# Reading a minibinder's interface with a UPF0291 protein

The surface this binder covers on the bacterial UPF0291 protein IMSAG185_00560 is mostly helical, with hydrophobic side chains set among polar and charged ones. The binder, an 80-residue miniprotein, meets it with helices 1, 3 and 4. All structures and binding outcomes here are computed predictions, not measurements.

Target sequence: MNMEEKIKRINQLYHKSQGEGLTEEEKLEQKNLRAEYAASVRANLRSQLDSITIQKPDGTLVKPGEKQEKDASDSREGTV

Starting binder: SLSERDKREVRILKRIMKRFLRILEKKPNNKKYAALVRKIIRLAESGSSATDVMSQISIFLDLLIEDDPEAAEDFRRMMQ

Here is the predicted structure of the unmutated complex.
């Protein structure tokens, strides 16, 4: 289910909950869809912060805040 | 005290929140959301860390998704 389909289903469940309410299965579906949606939005925010990264000469990326050897492609000792 | 890198991240987050505030102000029913966004902007301006600002944004998004999924979708689309 893509994000557009997720938000449509979230809206359907929201409106149903305003009327006669949700079944137990629908409550679980709503919880899961809300969590997935929120996680996607938070990941987008993190990605925008990370897009200001500075690339070191060895190809590793320096991100504001936390940094680890995230790009293992050229970590010659990290592959041992 | 905040590093220059942290200040840059906070500036980006503040700009995102100011952009969303302008979207929220287009509809009169968004007063409560606008108030919450203004509090987050003030937090960003008070010298809070990027982690603290992100945490408050995350809490706000969880509330928004539950209370008004269409407003949450406006936020997601704004970031596209």
């Amino acid at each position: 289910m893509n994000m557009e389909e997720k938000i449509k289903r979230i809206n359907q469940l929201y409106h149903k909950s305003q009327g006669e309410g949700l079944t137990e299965e629908e409550k679980l579906e709503q919880k899961n869809l809300r969590a997935e949606y929120a996680a996607s939005v938070r990941a987008n925010l993190r990605s925008q912060l990370d897009s200001i990264t500075i690339q070191k000469p060895d190809g590793t990326l320096v991100k504001p805040g936390e940094k680890q050897e995230k790009d293992a492609s050229d970590s010659r000792e990290g592959t041992v | 005290s905040l590093s220059e890198r942290d200040k840059r991240e906070v500036r980006i987050l503040k700009r995102i929140m100011k952009r969303f505030l302008r979207i929220l102000e287009k509809k009169p029913n968004n007063k409560k959301y606008a108030a919450l966004v203004r509090k987050i902007i003030r937090l960003a301006e008070s010298g809070s860390s990027a982690t603290d600002v992100m945490s408050q944004i995350s809490i706000f998004l969880d509330l928004l998704i539950e209370d008004d999924p269409e407003a949450a979708e406006d936020f997601r689309r704004m970031m596209q």

Every mutation is made in the binder. Each mutant is built from, and compared with, the best design so far, called the incumbent.

## Helices 1 and 3 along the target's long helix

Is the L13F mutant predicted to gain or lose affinity for the target?

Result: It loses a great deal of predicted affinity, and the starting design remains the incumbent. L13, in binder helix 1, packs against the target's L49. With phenylalanine there, no reliable bound arrangement emerges, so new contacts cannot be assigned. The rigid ring may be too bulky for a space that suits leucine.

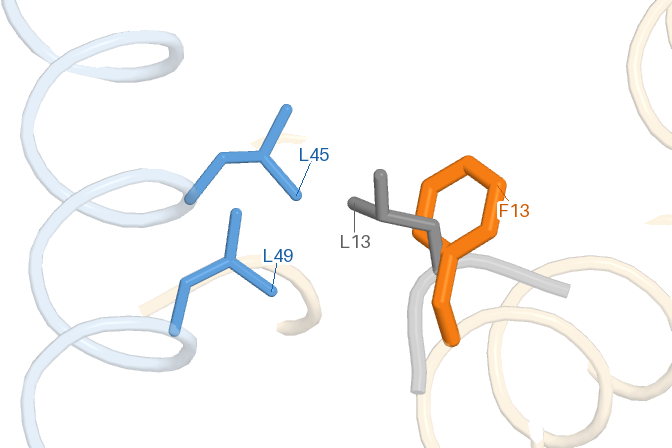
L13F is overlaid on the earlier pose near target L45 and L49, with the old side chain gray, the new one orange and target residues blue. These views use one predicted model apiece and draw its polar contacts as dashes; a bond that most other predictions lack is treated as absent in the text.

Is modelled binding preserved, improved or reduced following L61I?

Result: Preserved, and the incumbent stays. L61, in helix 3, rests on the target's V41. Isoleucine keeps that contact and also reaches A38. The side chains are equal in size and similarly hydrophobic, and the wider reach brings no clear benefit in this design.

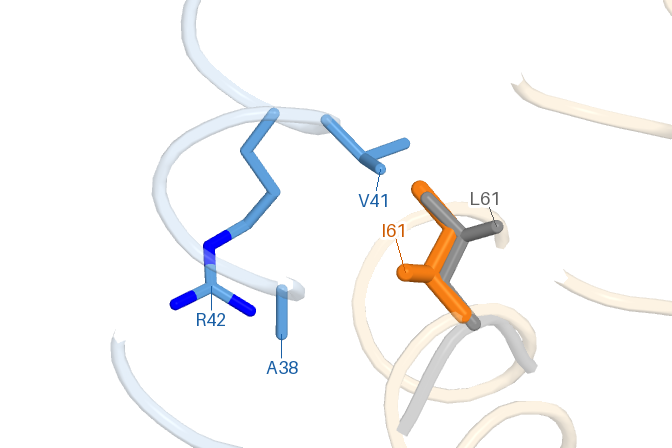
L61I is shown near target A38, V41 and R42, with the old binder overlaid on the new pose.

Up, down or flat: where does predicted binding go after S58G?

Result: Flat, so the mutation is not kept. S58, in helix 3, hydrogen-bonds to the target's R42 and packs against it. Glycine gives up the packing but makes a backbone hydrogen bond to R42. Elsewhere, the binder's E66 loses its backbone hydrogen bond to target R34. The serine side chain appears dispensable.

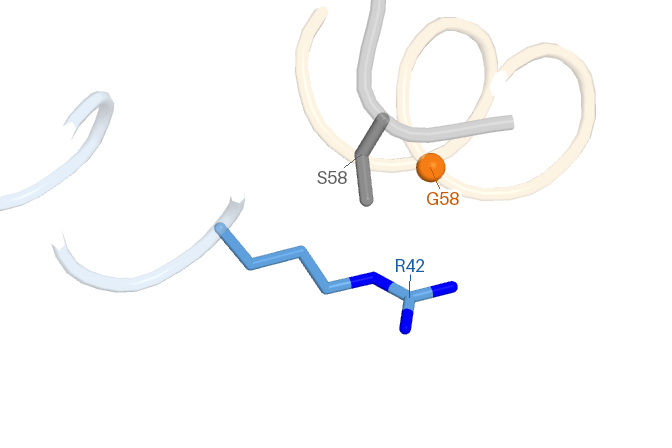
S58G is shown beside target R42.

## Helix 4 across the target's two helices

Does M79L disrupt the binder's computed association with the target?

Result: No, the predicted association is promoted, and M79L becomes the incumbent. M79, near the end of helix 4, packs on target N44 and L45 and makes a backbone hydrogen bond to Q48. Leucine retains L45 and the hydrogen bond but leaves N44. Binder L61 now touches target A38 and binder R76 touches I7, while binder P69 leaves I10. Leucine is less flexible than methionine and may settle against L45 at a lower cost.

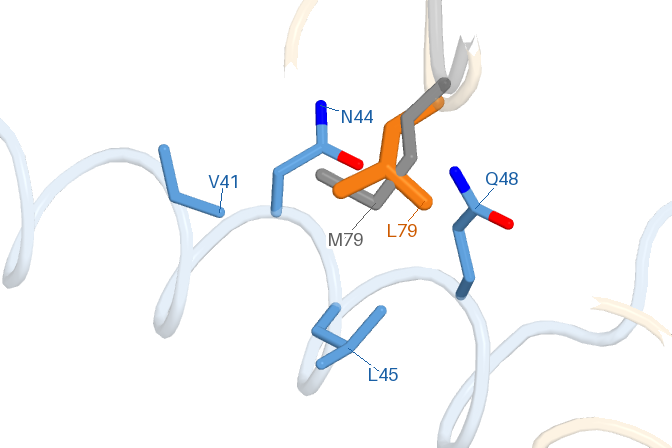
M79L is shown near target V41, N44, L45 and Q48, with the old binder overlaid on the new pose.

Is R76K a predicted upgrade?

Result: No, a downgrade, and it is dropped. R76, in helix 4, spans the target's I7, Y37 and V41. Lysine touches M3 and I7 but lets go of Y37 and V41. Binder I65 and P69 gain target I10, binder L61 and I65 lose A38, and binder E73 loses its backbone hydrogen bond to Y37. The positive charge is conserved, which suggests that arginine's broad, flat tip offers something lysine lacks.

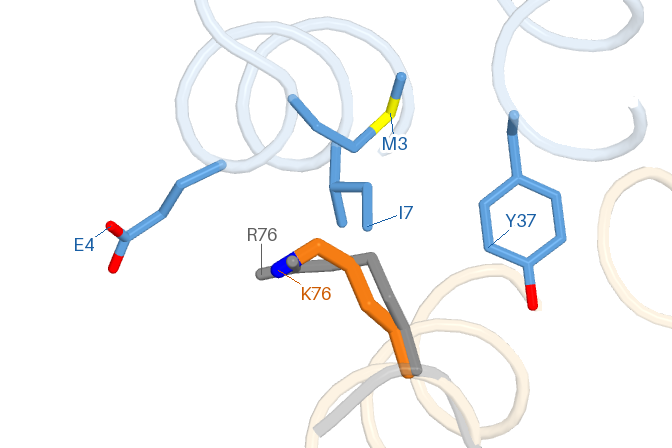
R76K is shown near target M3, E4, I7 and Y37, with the old binder overlaid on the new pose.

Does the R76Y mutant gain or lose affinity in the model?

Result: It gains predicted affinity, and the incumbent now carries R76Y/M79L. Tyrosine trades arginine's contacts with target I7, Y37 and V41 for M3 and I7. The changes around I10, A38 and Y37 match those seen with lysine, so they cannot explain the opposite outcome. Here, however, the pose shifts, and binder R5 forms a salt bridge with target D50. That new pairing may help, and a ring may suit the hydrophobic M3 and I7 better than a charged chain does.

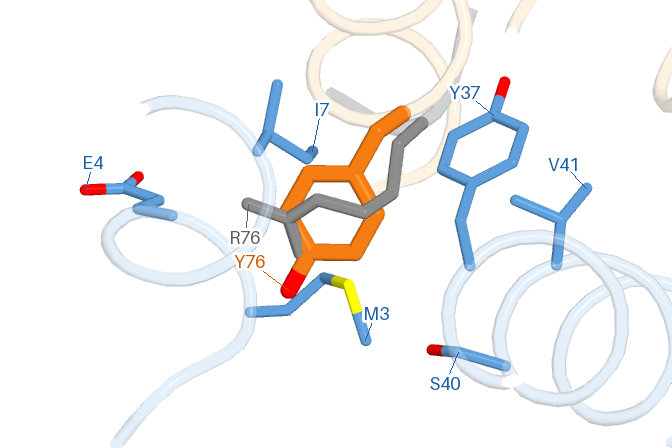
R76Y is shown near target M3, I7, Y37 and V41, with the old binder overlaid on the new pose.

## Charged and hydrophobic contacts across the interface

Does E9Q preserve, improve or reduce predicted binding?

Result: It preserves it, leaving the incumbent in place. In the current pose, E9 of helix 1 packs on target L49 and forms a salt bridge with R46, but also lies near the negatively charged D50. Glutamine keeps only the packing, and binder I12 loses touch with target I52. Removing the charge ends both an attraction and a repulsion, which may roughly cancel.

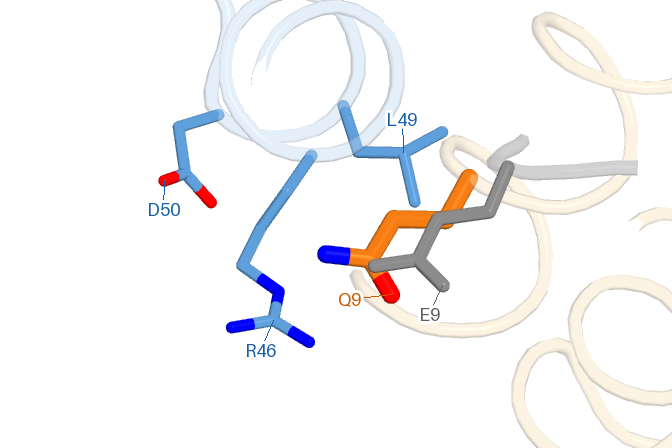
E9Q is shown near target R46, L49 and D50.

Is computed binding up, down or flat after F75E?

Result: Sharply down, and the mutant is discarded. F75, in helix 4, covers the target's V41, whereas glutamate only grazes Y37. Binder I57 and L79 pick up target L45 and V41, respectively, but the R5 salt bridge to target D50 and the E66 backbone hydrogen bond to target R34 disappear. The likely problem is that a charge, costly to shield from water, replaces a large hydrophobic surface.

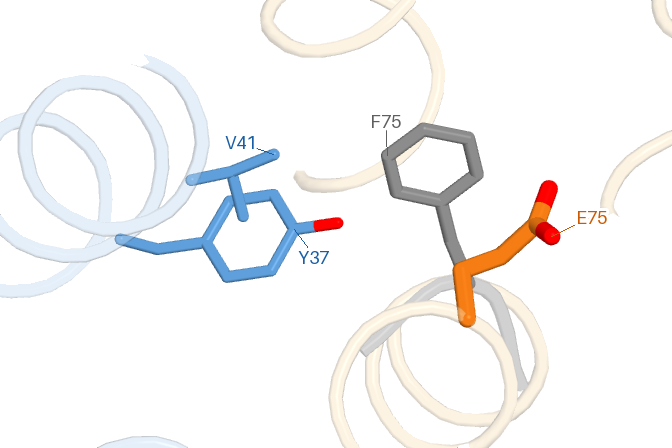
F75E is shown near target Y37 and V41.

Is L79F predicted to disrupt association with the target?

Result: Yes, modelled association is weakened, so leucine stays. In the incumbent, L79 packs on target N44 and L45, and phenylalanine adds Q48. Farther away, binder E66 and D67 lose their backbone hydrogen bonds to target R34 and Y14. The larger ring may unsettle the rest of the interface, so touching more of the target locally need not help.

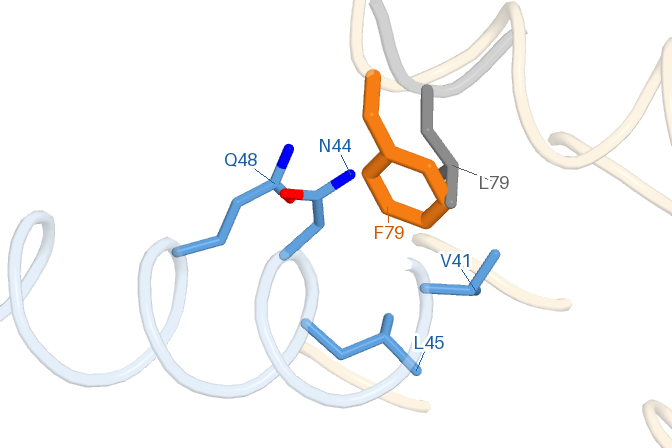
L79F is shown near target V41, N44, L45 and Q48.

Does the model make E66L an upgrade?

Result: No, a predicted downgrade, and it is not carried forward. E66, in helix 3, packs on the target's R34 and makes a backbone hydrogen bond to it. Leucine keeps only the packing. S58G loses the same bond without penalty, so that loss is an incomplete explanation. A negative charge may simply be a better neighbour for the arginine, although no salt bridge is seen.

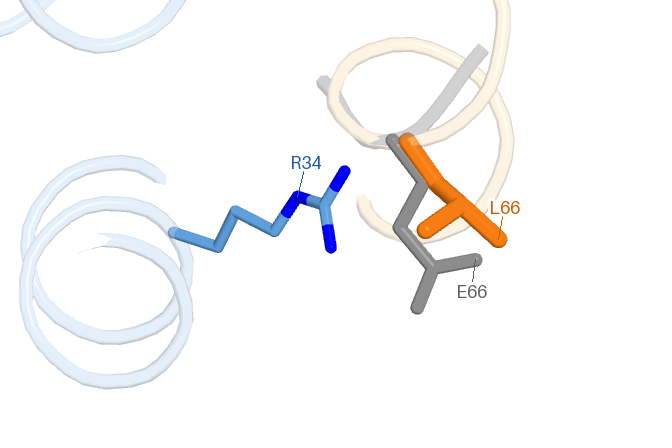
E66L is shown beside target R34.

Is the I16L mutant expected to gain or lose affinity?

Result: Neither; predicted affinity is about unchanged, and the incumbent holds. I16, in helix 1, packs against target L45. Leucine only brushes L45 and Q48, and binder I12 loses its contact with target I52. Snug packing at this spot seems to matter little.

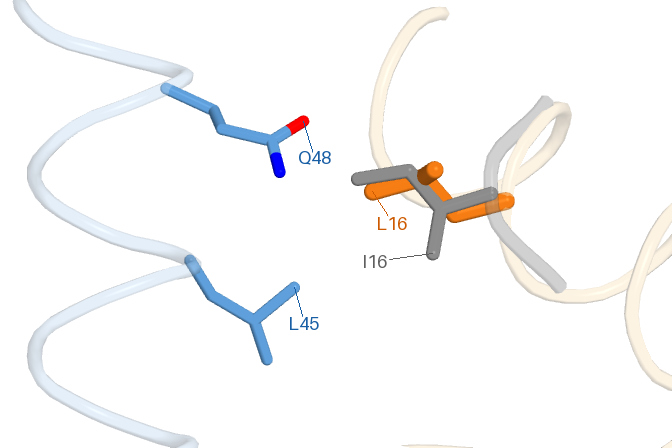
I16L is shown near target L45 and Q48.

## Helix 3 around the target's Y37

Is predicted binding preserved, improved or reduced when L61I is made in the R76Y/M79L incumbent?

Result: Improved, and L61I/R76Y/M79L becomes the incumbent. Leucine touches only target V41, while isoleucine reaches Y37, A38 and V41. Binder L79 also gains V41. The same mutation is neutral in the starting design, where it does not reach Y37. The intervening mutations and shifted pose may have placed isoleucine's branch where it is useful, showing that a mutation's value can depend on its background.

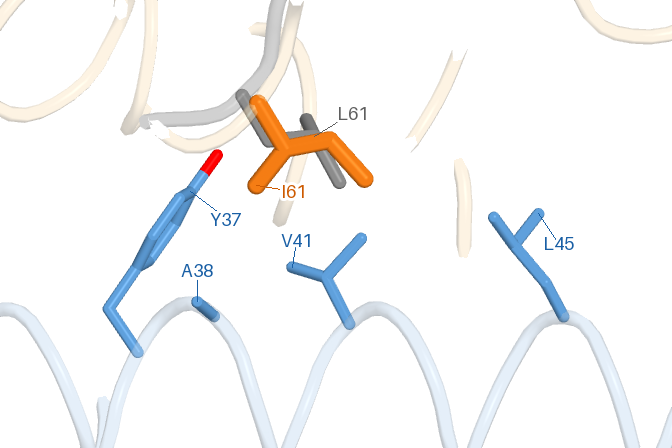
L61I is shown near target Y37, A38, V41 and L45.

Up, down or flat: what is predicted for binding after I65V?

Result: Flat, and isoleucine is retained. I65, in helix 3, packs against target I10, R34 and Y37, bridging two helices. Valine is one carbon smaller but touches the same residues. A branched hydrophobic side chain of either size appears sufficient.

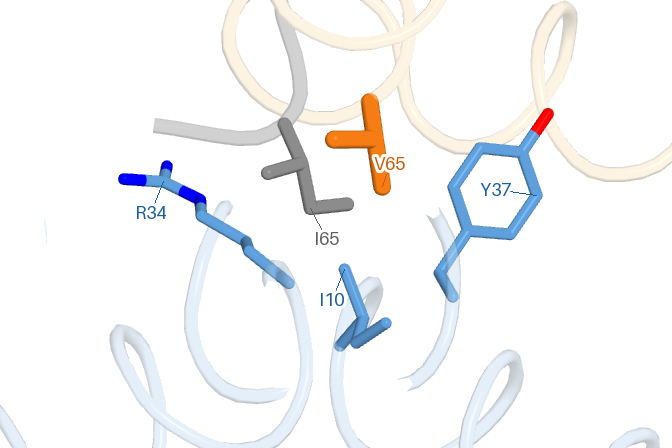
I65V is shown near target I10, R34 and Y37.

Does I65E disrupt the modelled association?

Result: Yes, the predicted association is severely disrupted, and the incumbent stands. Glutamate still touches target I10, R34 and Y37. Binder Y76 gains target Y37, binder L79 gains a backbone hydrogen bond to Q48, and binder P69 loses N11. These changes hardly explain so large a drop. More probably, a carboxylate is poorly tolerated against I10 and Y37, and it forms no salt bridge with R34 to compensate.

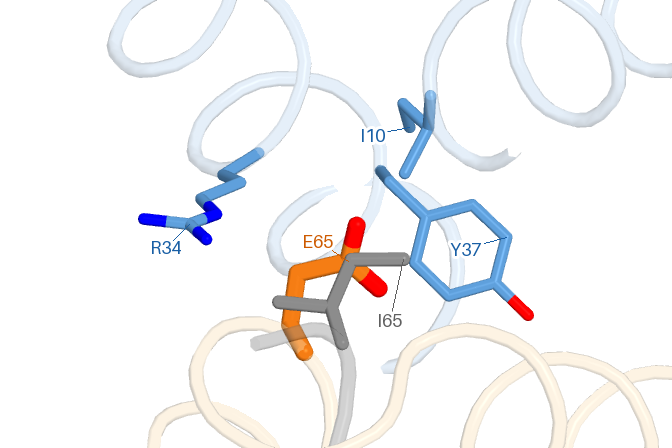
I65E is shown near target I10, R34 and Y37.

## Helix 4 beside the target's M3 and I7

Is E73D an upgrade in predicted binding?

Result: No, more of a sidegrade, so glutamate stays. E73, in helix 4, packs on the target's I7, and the shorter aspartate does too, with the same charge. Binder L79 loses target V41 without evident cost. Side-chain length seems to matter little between these two acids.

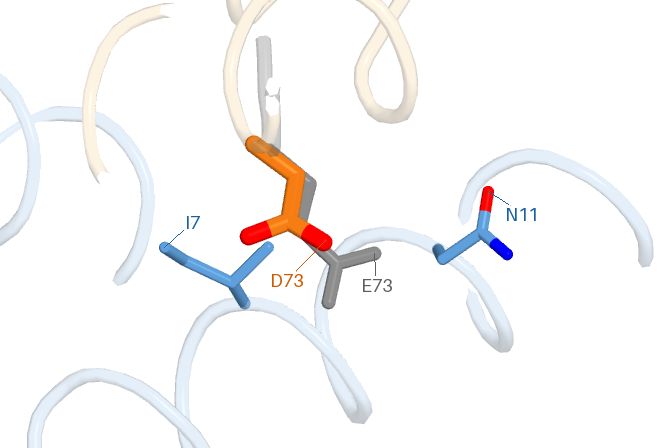
E73D is shown near target I7 and N11.

Does the Y76F mutant gain or lose computed affinity?

Result: It loses predicted affinity and is set aside. Tyrosine packs on target M3 and I7, whereas phenylalanine leaves I7 and touches M3, V41 and N44. Binder A72 loses both its packing and its backbone hydrogen bond with target Y37, and binder L79 loses V41. New contacts from binder S58, I65 and L79 to target R42, A38 and Q48, respectively, do not make up for this. Only the hydroxyl is removed, so it may help orient the ring, though it makes no evident hydrogen bond to the target.

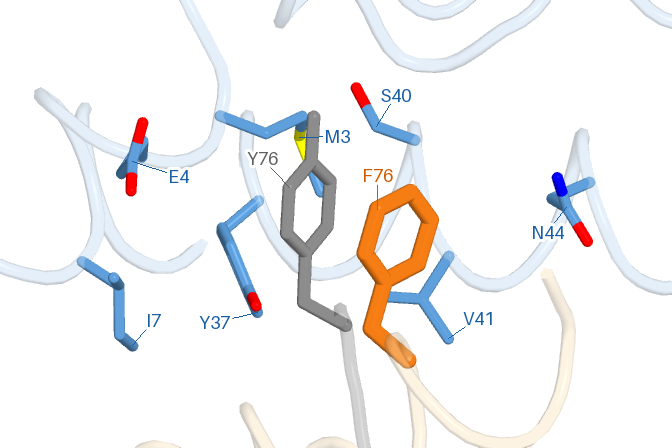
Y76F is shown near target M3, I7, Y37, V41 and N44.

Is binding expected to be preserved, improved or reduced following Y76W?

Result: Preserved in the prediction, and tyrosine stays. Tryptophan keeps tyrosine's contacts with target M3 and I7 and extends to S40 and V41, with no clear gain. Both residues combine a ring with a polar group, a pairing that arginine, lysine and phenylalanine lack and that may be what this site prefers.

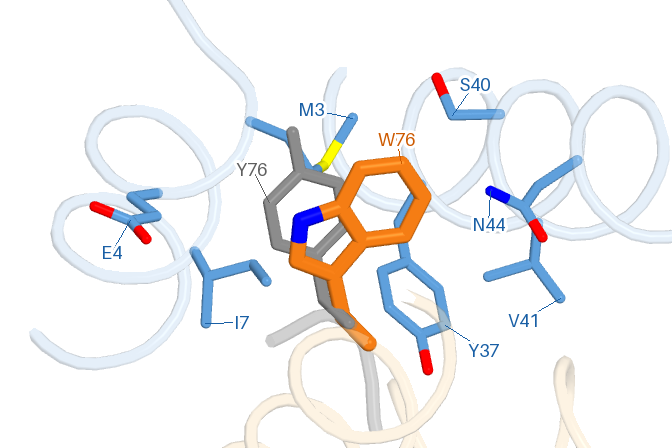
Y76W is shown near target M3, I7, S40 and V41.

## The whole interface

The best design overall is L61I/R76Y/M79L. Its predicted binding is far better than the starting design's, and its interface is modelled with confidence.

Final binder: SLSERDKREVRILKRIMKRFLRILEKKPNNKKYAALVRKIIRLAESGSSATDVMSQISIFIDLLIEDDPEAAEDFYRMLQ

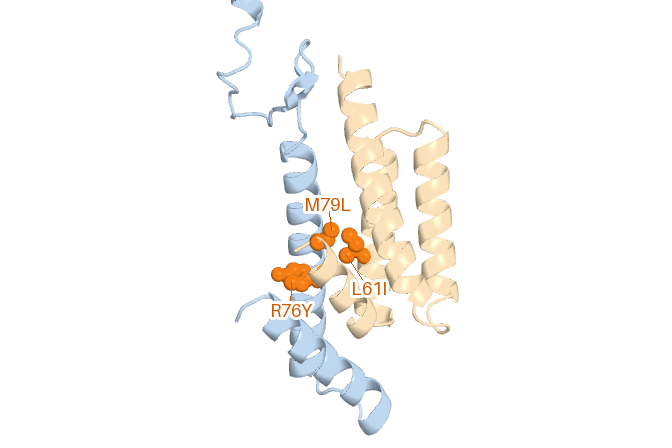
The final complex is shown with the target pale blue, the binder pale orange and the side chains that differ from the start as orange spheres.

The predictions favor a binder that lays well-fitted hydrophobic side chains along the target's Y37, V41, L45 and L49 and reaches across to M3, I7 and I10. On the binder, that means leucine at 13, isoleucine or valine at 65, phenylalanine at 75 and leucine at 79. Isoleucine is preferred at 61 once Y76 and L79 are present. Position 76 does best with an aromatic ring bearing a polar group, either tyrosine or tryptophan, and position 66 prefers glutamate to leucine beside target R34. Positions 9, 16, 58 and 73 tolerate the modest changes tried.

The largest predicted losses come from glutamate at 65 or 75 and phenylalanine at 13. Phenylalanine at 79, and lysine or phenylalanine at 76, are also disfavored.